Student: The target is the DNA mimic protein DMP19 C-terminal domain-containing protein from Arcticibacter: MGSAPVFAQSIDAVISSEMSDFKNRTIHSNLTTKVIDATPDQELVQVVKDNLLSKMKKSMKNEDQVFSMLSEPRQAIYTIWQVEAEVNNGGFKQLFSSPALKFAVHAQKSFNSIRAPRFAKLLAEVVEKEENGQISDQFTSFDEAFFALYDQEDLQKLKIAYIRHNKNEFIDN

The starting binder is a nanobody, numbered sequentially along its chain: EVQLVESGGGVVQPGGSLRLSCVASRIPISKTAMAWYRQTPGNQRDWLATILTTGNTYYADSVKGRFTVSRDNAKNTVYLQMNSLRPEDTALYYCRDLNRSYWGQGTLVTVSS

This is the structural model for those sequences.
């Protein structure tokens, strides 16, 4: 096995290489139809998220101001991203205790826009309970419902289809 | 492309235990929520358990107290420890990356005497 390390790779080495590729991915701060058309489905949502994040980072304006200047389809993707990020990190309790709370009030519209009506209904219900002060003992059951919906409404596929259908709303001038 | 590979299924008697594994490629499981689902013949897939990036865990009522989800970030692997297995637990078991909606191919668990 004089050259085995060169010709054999562990699972750890393959995973580490793929993590390096992700870290070094191209960020398209000026997103074009050509880039969207050339992007494989598996990467498309990330490409759009990276573009949206670049707008938030480059602005002297606060998040609310940048968000209000986005197209409605961009707002929908951003809103769903913030909701998913918080719920998949620490549940609805975290969402409502974080700065991302403000996106919960937009969430019903955003989920409906991508044709995710079950997620839209769930978000409307949890927001109503939170606003009425009725949620504190029910966070776990709403979290469980959220996780159960992923099998019924494939948010990744729905976001990809939405971006491709509304491509001209996701590009920069 | 992210790949999820489930393993550890098999045939077990009622009351027995199994540990399922889900090895992920191309993304660290520490940065995504991971979940287990199962599907019985002729039925929809049922959610069973979720482990969040924080390590918090959630379980469907049908498996609370019997199943435990955990992960080993160094091995990029999520586990489902299944105890006190019942014939109704017979199913094809899937893991899923919730942030990217990727599915594994599934591993079969059969509980029969």
């Amino acid at each position: 096995m004089g050259s085995a390390p060169v010709f054999a790779q562990s699972i750890d080495a393959v995973i580490s290489s793929e993590m390096s590729d992700f870290k070094n991915r191209t960020i398209h701060s000026n997103l074009t139809t050509k880039v969207i058309d050339a992007t494989p489905d598996q990467e498309l949502v990330q490409v759009v998220k990276d573009n949206l994040l670049s707008k938030m980072k480059k602005s002297m304006k606060n998040e609310d101001q940048v968000f209000s200047m986005l197209s409605e389809p961009r707002q929908a993707i951003y809103t769903i991203w913030q909701v998913e990020a918080e719920v998949n990190n620490g549940g609805f309790k975290q969402l409502f205790s974080s700065p991302a709370l403000k996106f919960a009030v937009h969430a019903q519209k955003s989920f409906n826009s991508i044709r995710a009506p079950r997620f839209a209904k769930l978000l409307a219900e949890v927001v109503e309970k939170e606003e009425n002060g009725q949620i504190s003992d029910q966070f776990t059951s709403f979290d469980e419902a959220f996780f159960a919906l992923y099998d019924q409404e494939d948010l990744q596929k729905l976001k990809i289809a939405y971006i491709r259908h509304n491509k001209n709303e996701f590009i920069d001038n | 492309e992210v790949q999820l590979v489930e393993s550890g299924g098999g045939v077990v008697q009622p009351g027995g235990s199994l540990r399922l594994s889900c090895v992920a490629s191309r993304i660290p499981i520490s940065k995504t929520a991971m979940a287990w689902y199962r599907q019985t013949p002729g039925n929809q897939r049922d959610w069973l358990a979720t482990i969040l990036t924080t390590g918090n865990t959630y379980y469907a009522d049908s498996v609370k107290g019997r199943f435990t989800v955990s992960r080993d970030n160094a091995k990029n692997t999520v586990y489902l420890q299944m105890n006190s297995l019942r014939p109704e637990d017979t199913a094809l078991y899937y893991c899923r990356d919730l942030n990217r909606s990727y599915w594994g191919q599934g591993t079969l668990v059969t509980v029969s005497s």

How does it sit?

Tutor: All structures and binding effects here are computed, not measured. The binder's Trp47, Thr50, Leu52, Tyr58 and Leu98 surround target Phe147, while CDR2 meets target Asn88 and Asn89. Binder Arg26, Lys64 and Arg96 form salt bridges with target Glu18, Glu144 and Asp154, respectively. This is our first template, the best design so far.

Student: Does T54N make it a weaker binder?

Tutor: Not weaker; stronger, in fact, by prediction. Binder Asn54 keeps threonine's hydrogen bond to the target's Asn89 backbone. Backbone-to-backbone bonds also appear, from Asn54 to Asn89 and from binder Thr53 to target Asn88, suggesting a better-seated loop. This becomes the template.

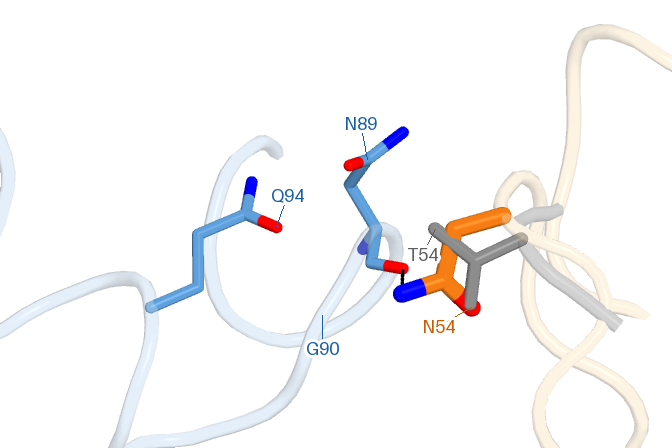
T54N beside target Asn89, Gly90 and Gln94, with the old side chain gray, the new orange and the target blue. Throughout, dashed lines are the polar contacts of just the one model drawn; the text counts only contacts that most of the models share.

Student: After L52K+L98I, does binding go down?

Tutor: Yes, predicted binding drops sharply, with no reliable pose. Binder Leu52 lay against target Phe147, and binder Leu98 against target Tyr150. Burying lysine's charge may be costly, but this trial cannot separate the swaps.

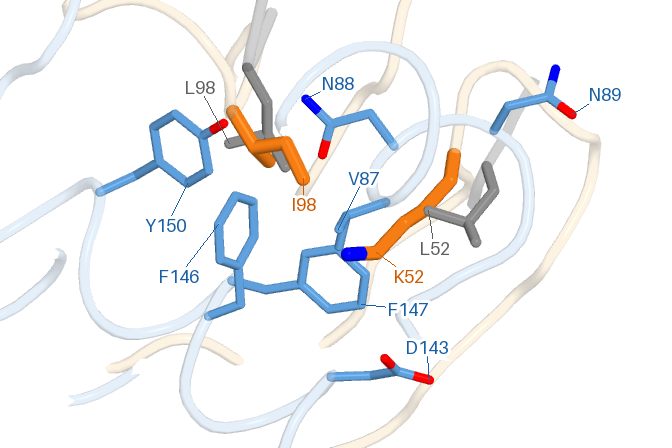
L52K+L98I overlaid on the template's pose, near target Phe147 and Tyr150.

Student: Could T53Y+N54S cost some grip?

Tutor: Yes, the modelled grip loosens greatly, and placement becomes uncertain. Both original residues hydrogen-bonded to target Asn89; tyrosine may crowd that spot, or serine fall short.

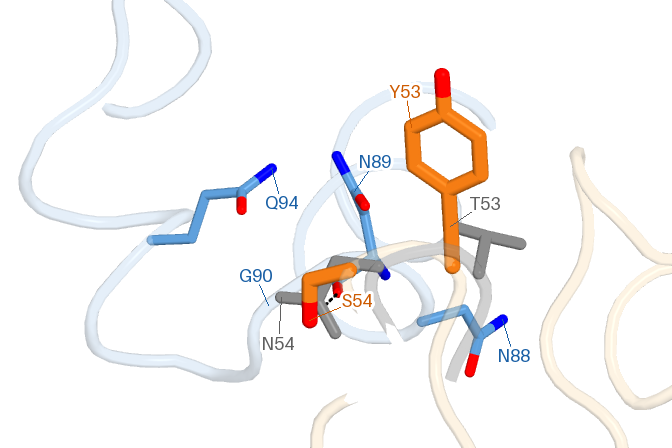
T53Y+N54S beside target Asn88 and Asn89.

Student: Is the binder weaker with L52A+L98E+S101F?

Tutor: Yes, far weaker in prediction, without a settled pose. Shrinking one leucine and charging the other may uncover target Phe147 and Tyr150, while phenylalanine lacks the hydroxyl that could bond to target Asp154.

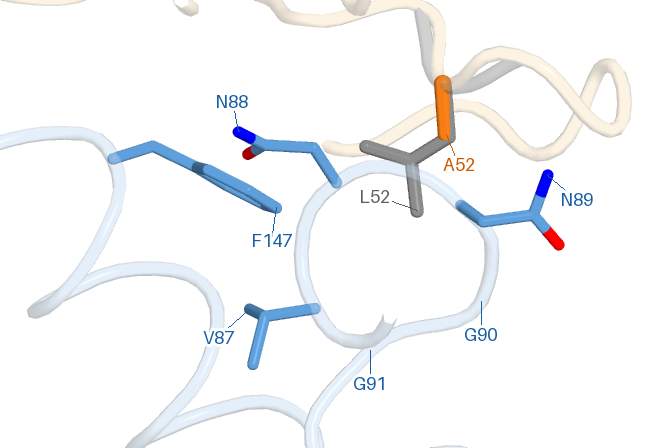
L52A overlaid on the template's pose, near target Asn88, Asn89 and Phe147.

Student: Does binding fall after R96G+R100G?

Tutor: Yes, computed binding falls steeply. Binder Arg96 held target Tyr150 and Asp154, and binder Arg100 hydrogen-bonded to target Gln46. Glycine removes both side chains, but without a trustworthy pose the cause is unclear.

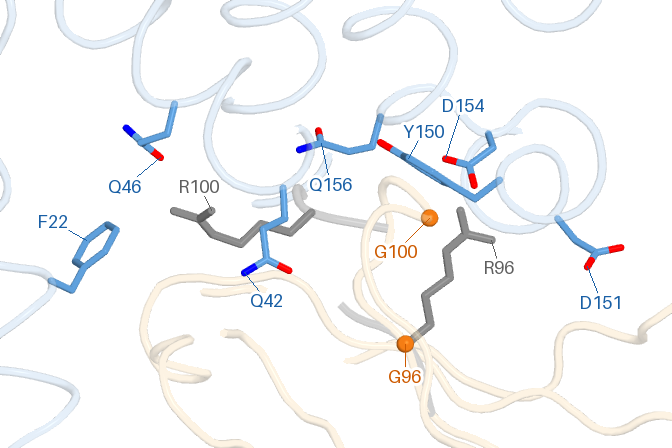
R96G+R100G overlaid on the template's pose, near target Gln46, Tyr150 and Asp154.

Student: Might L52V+T53I loosen the grip?

Tutor: No, the predicted grip tightens, and both swaps carry forward. Binder Val52, though shorter, still reaches target Phe147. Binder Ile53 trades a hydrogen bond to target Asn89 for packing against it and Asn88, keeping the backbone bond. Compact, branched side chains seem to fit here.

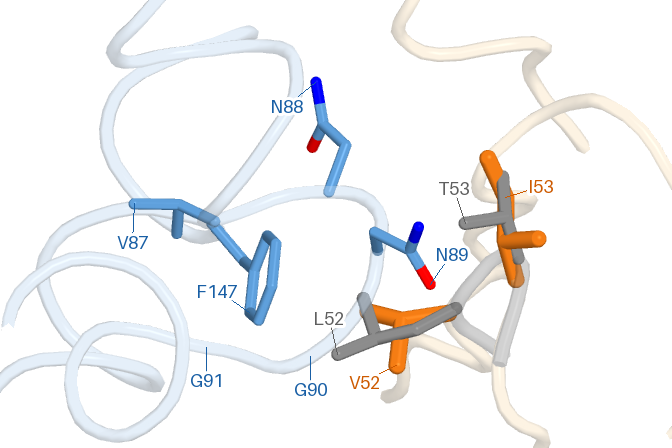
L52V+T53I beside target Asn88, Asn89 and Phe147.

Student: Does I53Q+R96E make a weaker binder?

Tutor: Yes, it is predicted to be much weaker. Binder Gln53 keeps its backbone bond but stops packing against target Asn88. Binder Glu96 loses arginine's contacts with target Tyr150 and Asp154, and that acidic patch may repel it.

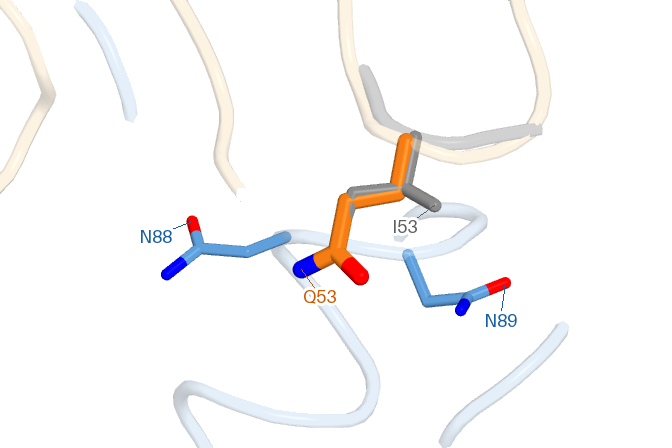
I53Q beside target Asn88 and Asn89.

Student: After R96W+N99S+S101E, does binding decline?

Tutor: Yes, modelled binding plunges, and no clear pose emerges. Binder Asn99 bonded to target Asn88, and binder Arg96 and Ser101 to target Asp154. Added bulk and negative charge beside that aspartate may both hurt.

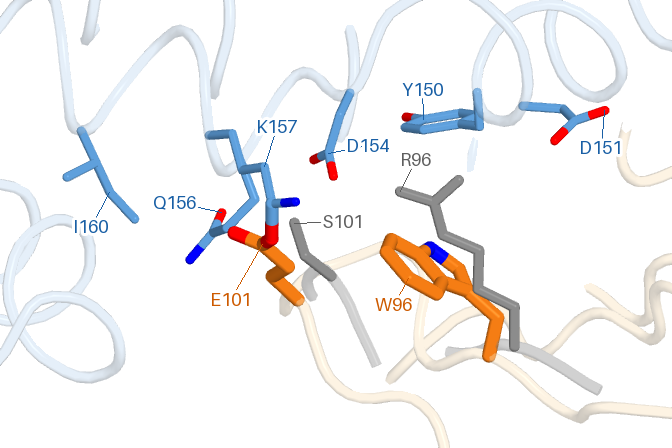
R96W+S101E near target Tyr150, Asp154 and Gln156.

Student: Could V52I+Y58S+L98M cost some hold?

Tutor: Yes, the computed hold slackens severely, leaving the pose unresolved. All three original residues touched target Phe147. Losing binder Tyr58's ring, which also covered target Asp143 and Glu144, is one plausible cause.

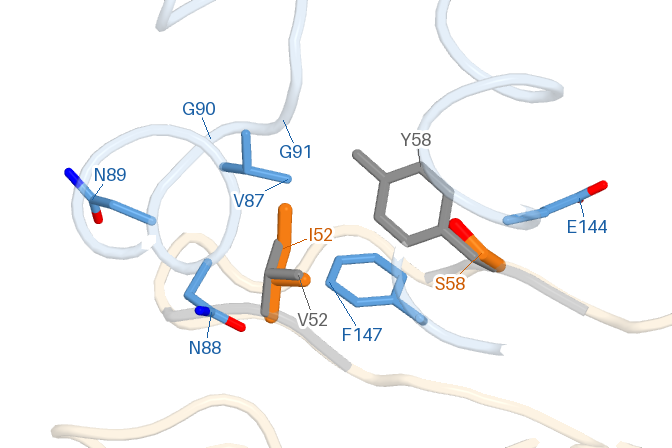
V52I+Y58S near target Asn89, Glu144 and Phe147.

Student: Is N56G+R100G+S101G a weaker binder?

Tutor: No, a stronger one by prediction, and the new template. Binder Asn56 had no lasting contact, and binder position 100 only grazes target Gln156 either way. Binder Gly101 gives up serine's contacts, including its bond to target Asp154, while binder Asn99 now rests against target Asn88. The contacts hardly explain the gain; perhaps glycine lets the loops relax.

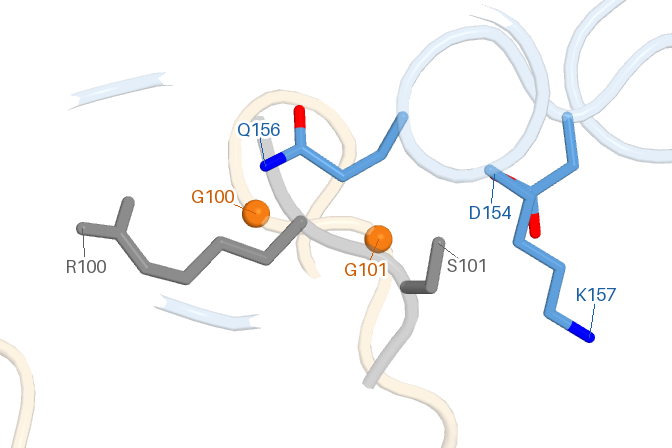
R100G+S101G near target Asp154, Gln156 and Lys157.

Student: Does binding go down with R26N+I53Y+R96F?

Tutor: Yes, far down in the model, with no dependable placement. The swaps remove the charges that paired with target Glu18 and Asp154, and tyrosine may be too large beside target Asn88 and Asn89.

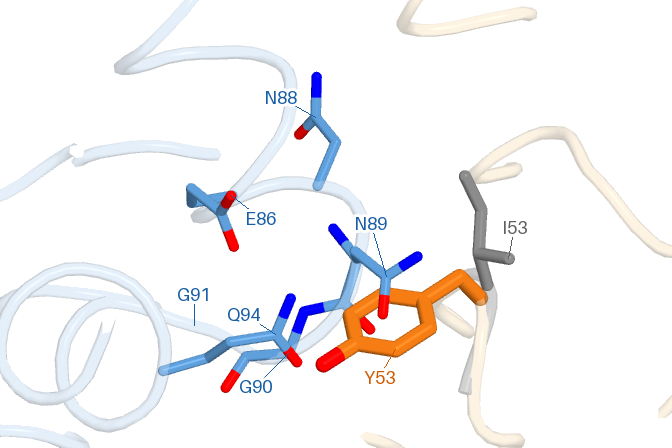
I53Y overlaid on the template's pose, near target Asn88 and Asn89.

Student: Could I27L+Y59R reduce the grip?

Tutor: Yes, the predicted grip loosens. Before and after, binder position 27 has no stable target contact and binder position 59 merely brushes target Glu144, so the contacts offer no explanation.

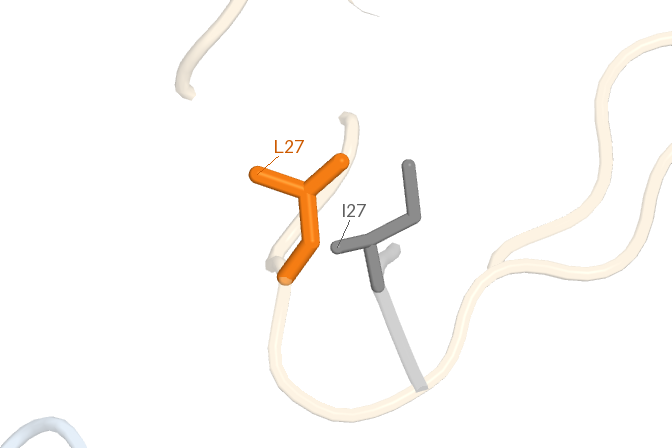
I27L, with no target residue close enough to draw.

Student: Does I53T+R96G weaken the binder?

Tutor: No, it is predicted to be stronger, and becomes the template. Binder Thr53 adds hydrogen bonds to target Asn89 and the Asn88 backbone. Binder Gly96 loses arginine's contacts, but binder Trp103 now meets target Tyr150, and binder Tyr94 bonds to target Asp151, perhaps using the vacated room. This template includes R96G+R100G, which fared badly earlier, so context appears to matter.

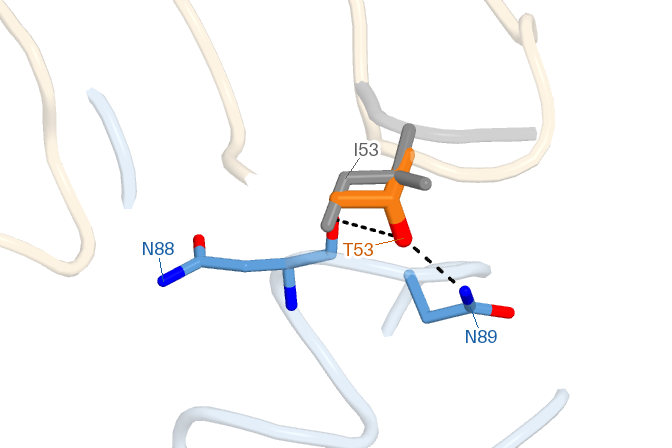
I53T beside target Asn88 and Asn89.

Student: After R26F+A33I+T53D, does binding drop?

Tutor: Yes, expected binding drops heavily, and the pose is uncertain. Phenylalanine cannot keep the salt bridge to target Glu18, isoleucine may crowd target Asn88, and aspartate may upset threonine's hydrogen bonds.

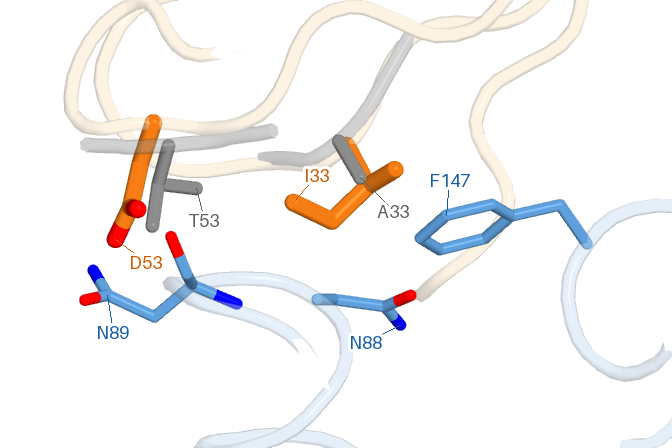
A33I+T53D overlaid on the template's pose, near target Asn88, Asn89 and Phe147.

Student: Could N99D cost some grip?

Tutor: Yes, the modelled grip loosens greatly. Binder Asp99 still touches target Asn88 and even gains a hydrogen bond to it, but brings a negative charge near target Glu84. Since the shape scarcely changes, repulsion is the likely cause.

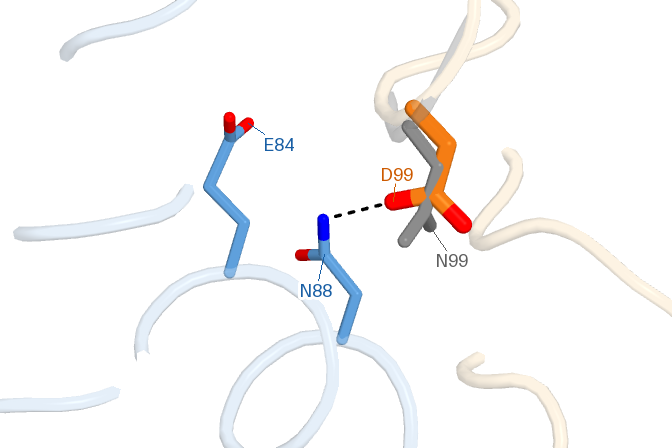
N99D beside target Glu84 and Asn88.

Student: Is the binder weaker after T50F+N54K+Y58L?

Tutor: Yes, far weaker by prediction, with no convincing pose. Binder Thr50 and Tyr58 flanked target Phe147, and binder Asn54 bonded to target Asn89. Reshaping all three may spoil both patches.

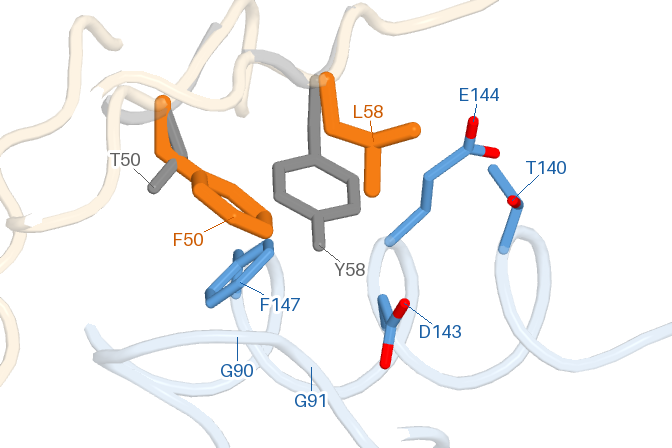
T50F+Y58L overlaid on the template's pose, near target Asp143 and Phe147.

Student: Does binding fall with L98W+N99H?

Tutor: Yes, predicted binding falls a long way. Binder Trp98 keeps leucine's contact with target Tyr150 and spreads to target Glu84, Ala85 and Asn88, while binder His99 leaves Asn88. Binder Thr53, Tyr94 and Trp103 each lose a contact, suggesting that the larger rings disturb the fit.

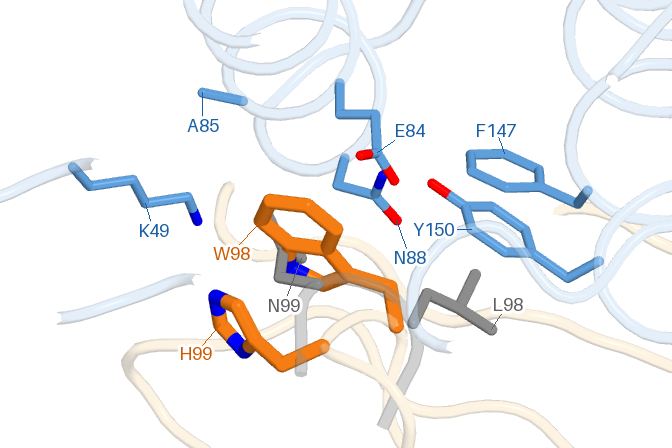
L98W+N99H near target Glu84, Asn88 and Tyr150.

Student: Might A33L+Y59R loosen the hold?

Tutor: Yes, the computed hold is much looser, and the binder cannot be placed reliably. Binder Ala33 sat against target Asn88, where leucine may not fit. Binder Tyr59 only skimmed target Glu144, though its swap may contribute too.

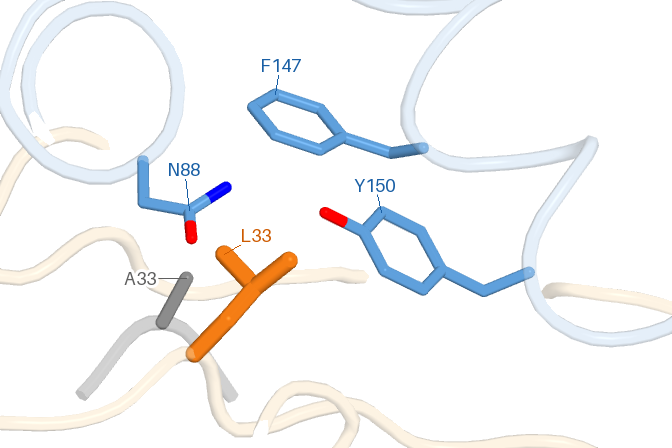
A33L overlaid on the template's pose, near target Asn88, Phe147 and Tyr150.

Student: Which design is best overall?

Tutor: The one carrying L52V+T54N+N56G+R96G+R100G+S101G, predicted to bind far better than the start: EVQLVESGGGVVQPGGSLRLSCVASRIPISKTAMAWYRQTPGNQRDWLATIVTNGGTYYADSVKGRFTVSRDNAKNTVYLQMNSLRPEDTALYYCGDLNGGYWGQGTLVTVSS

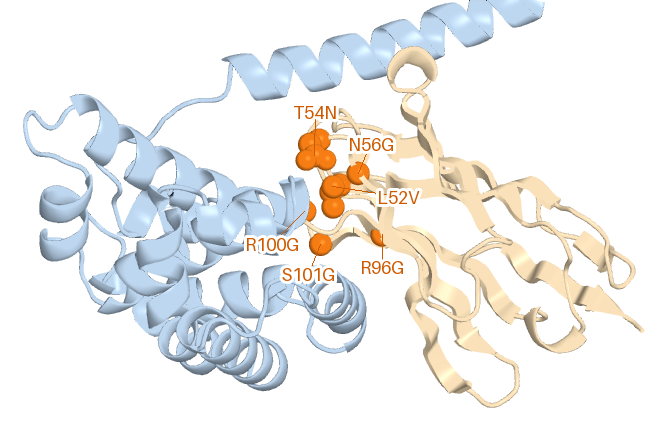
The final complex, with the target pale blue, the binder pale orange and the changed side chains as orange spheres.

Student: What does this target want from a binder?

Tutor: The predictions favor enclosing target Phe147 with the binder's aromatic Trp47 and Tyr58 and compact Thr50 and Val52. They favor small hydrogen-bonding residues, binder Thr53 and Asn54, along target Asn88 and Asn89. Binder Leu98 and Trp103 give target Tyr150 nonpolar cover, while binder Arg26, Arg45 and Lys64 pair with target Glu18, Asp151 and Glu144. CDR3 glycines can suit, depending on the surrounding sequence.

They disfavor negative charge at binder position 99, near target Glu84. Less certainly, because those swaps came in groups, they disfavor acids elsewhere in CDR3 and added bulk at binder positions 33, 50, 53 and 98.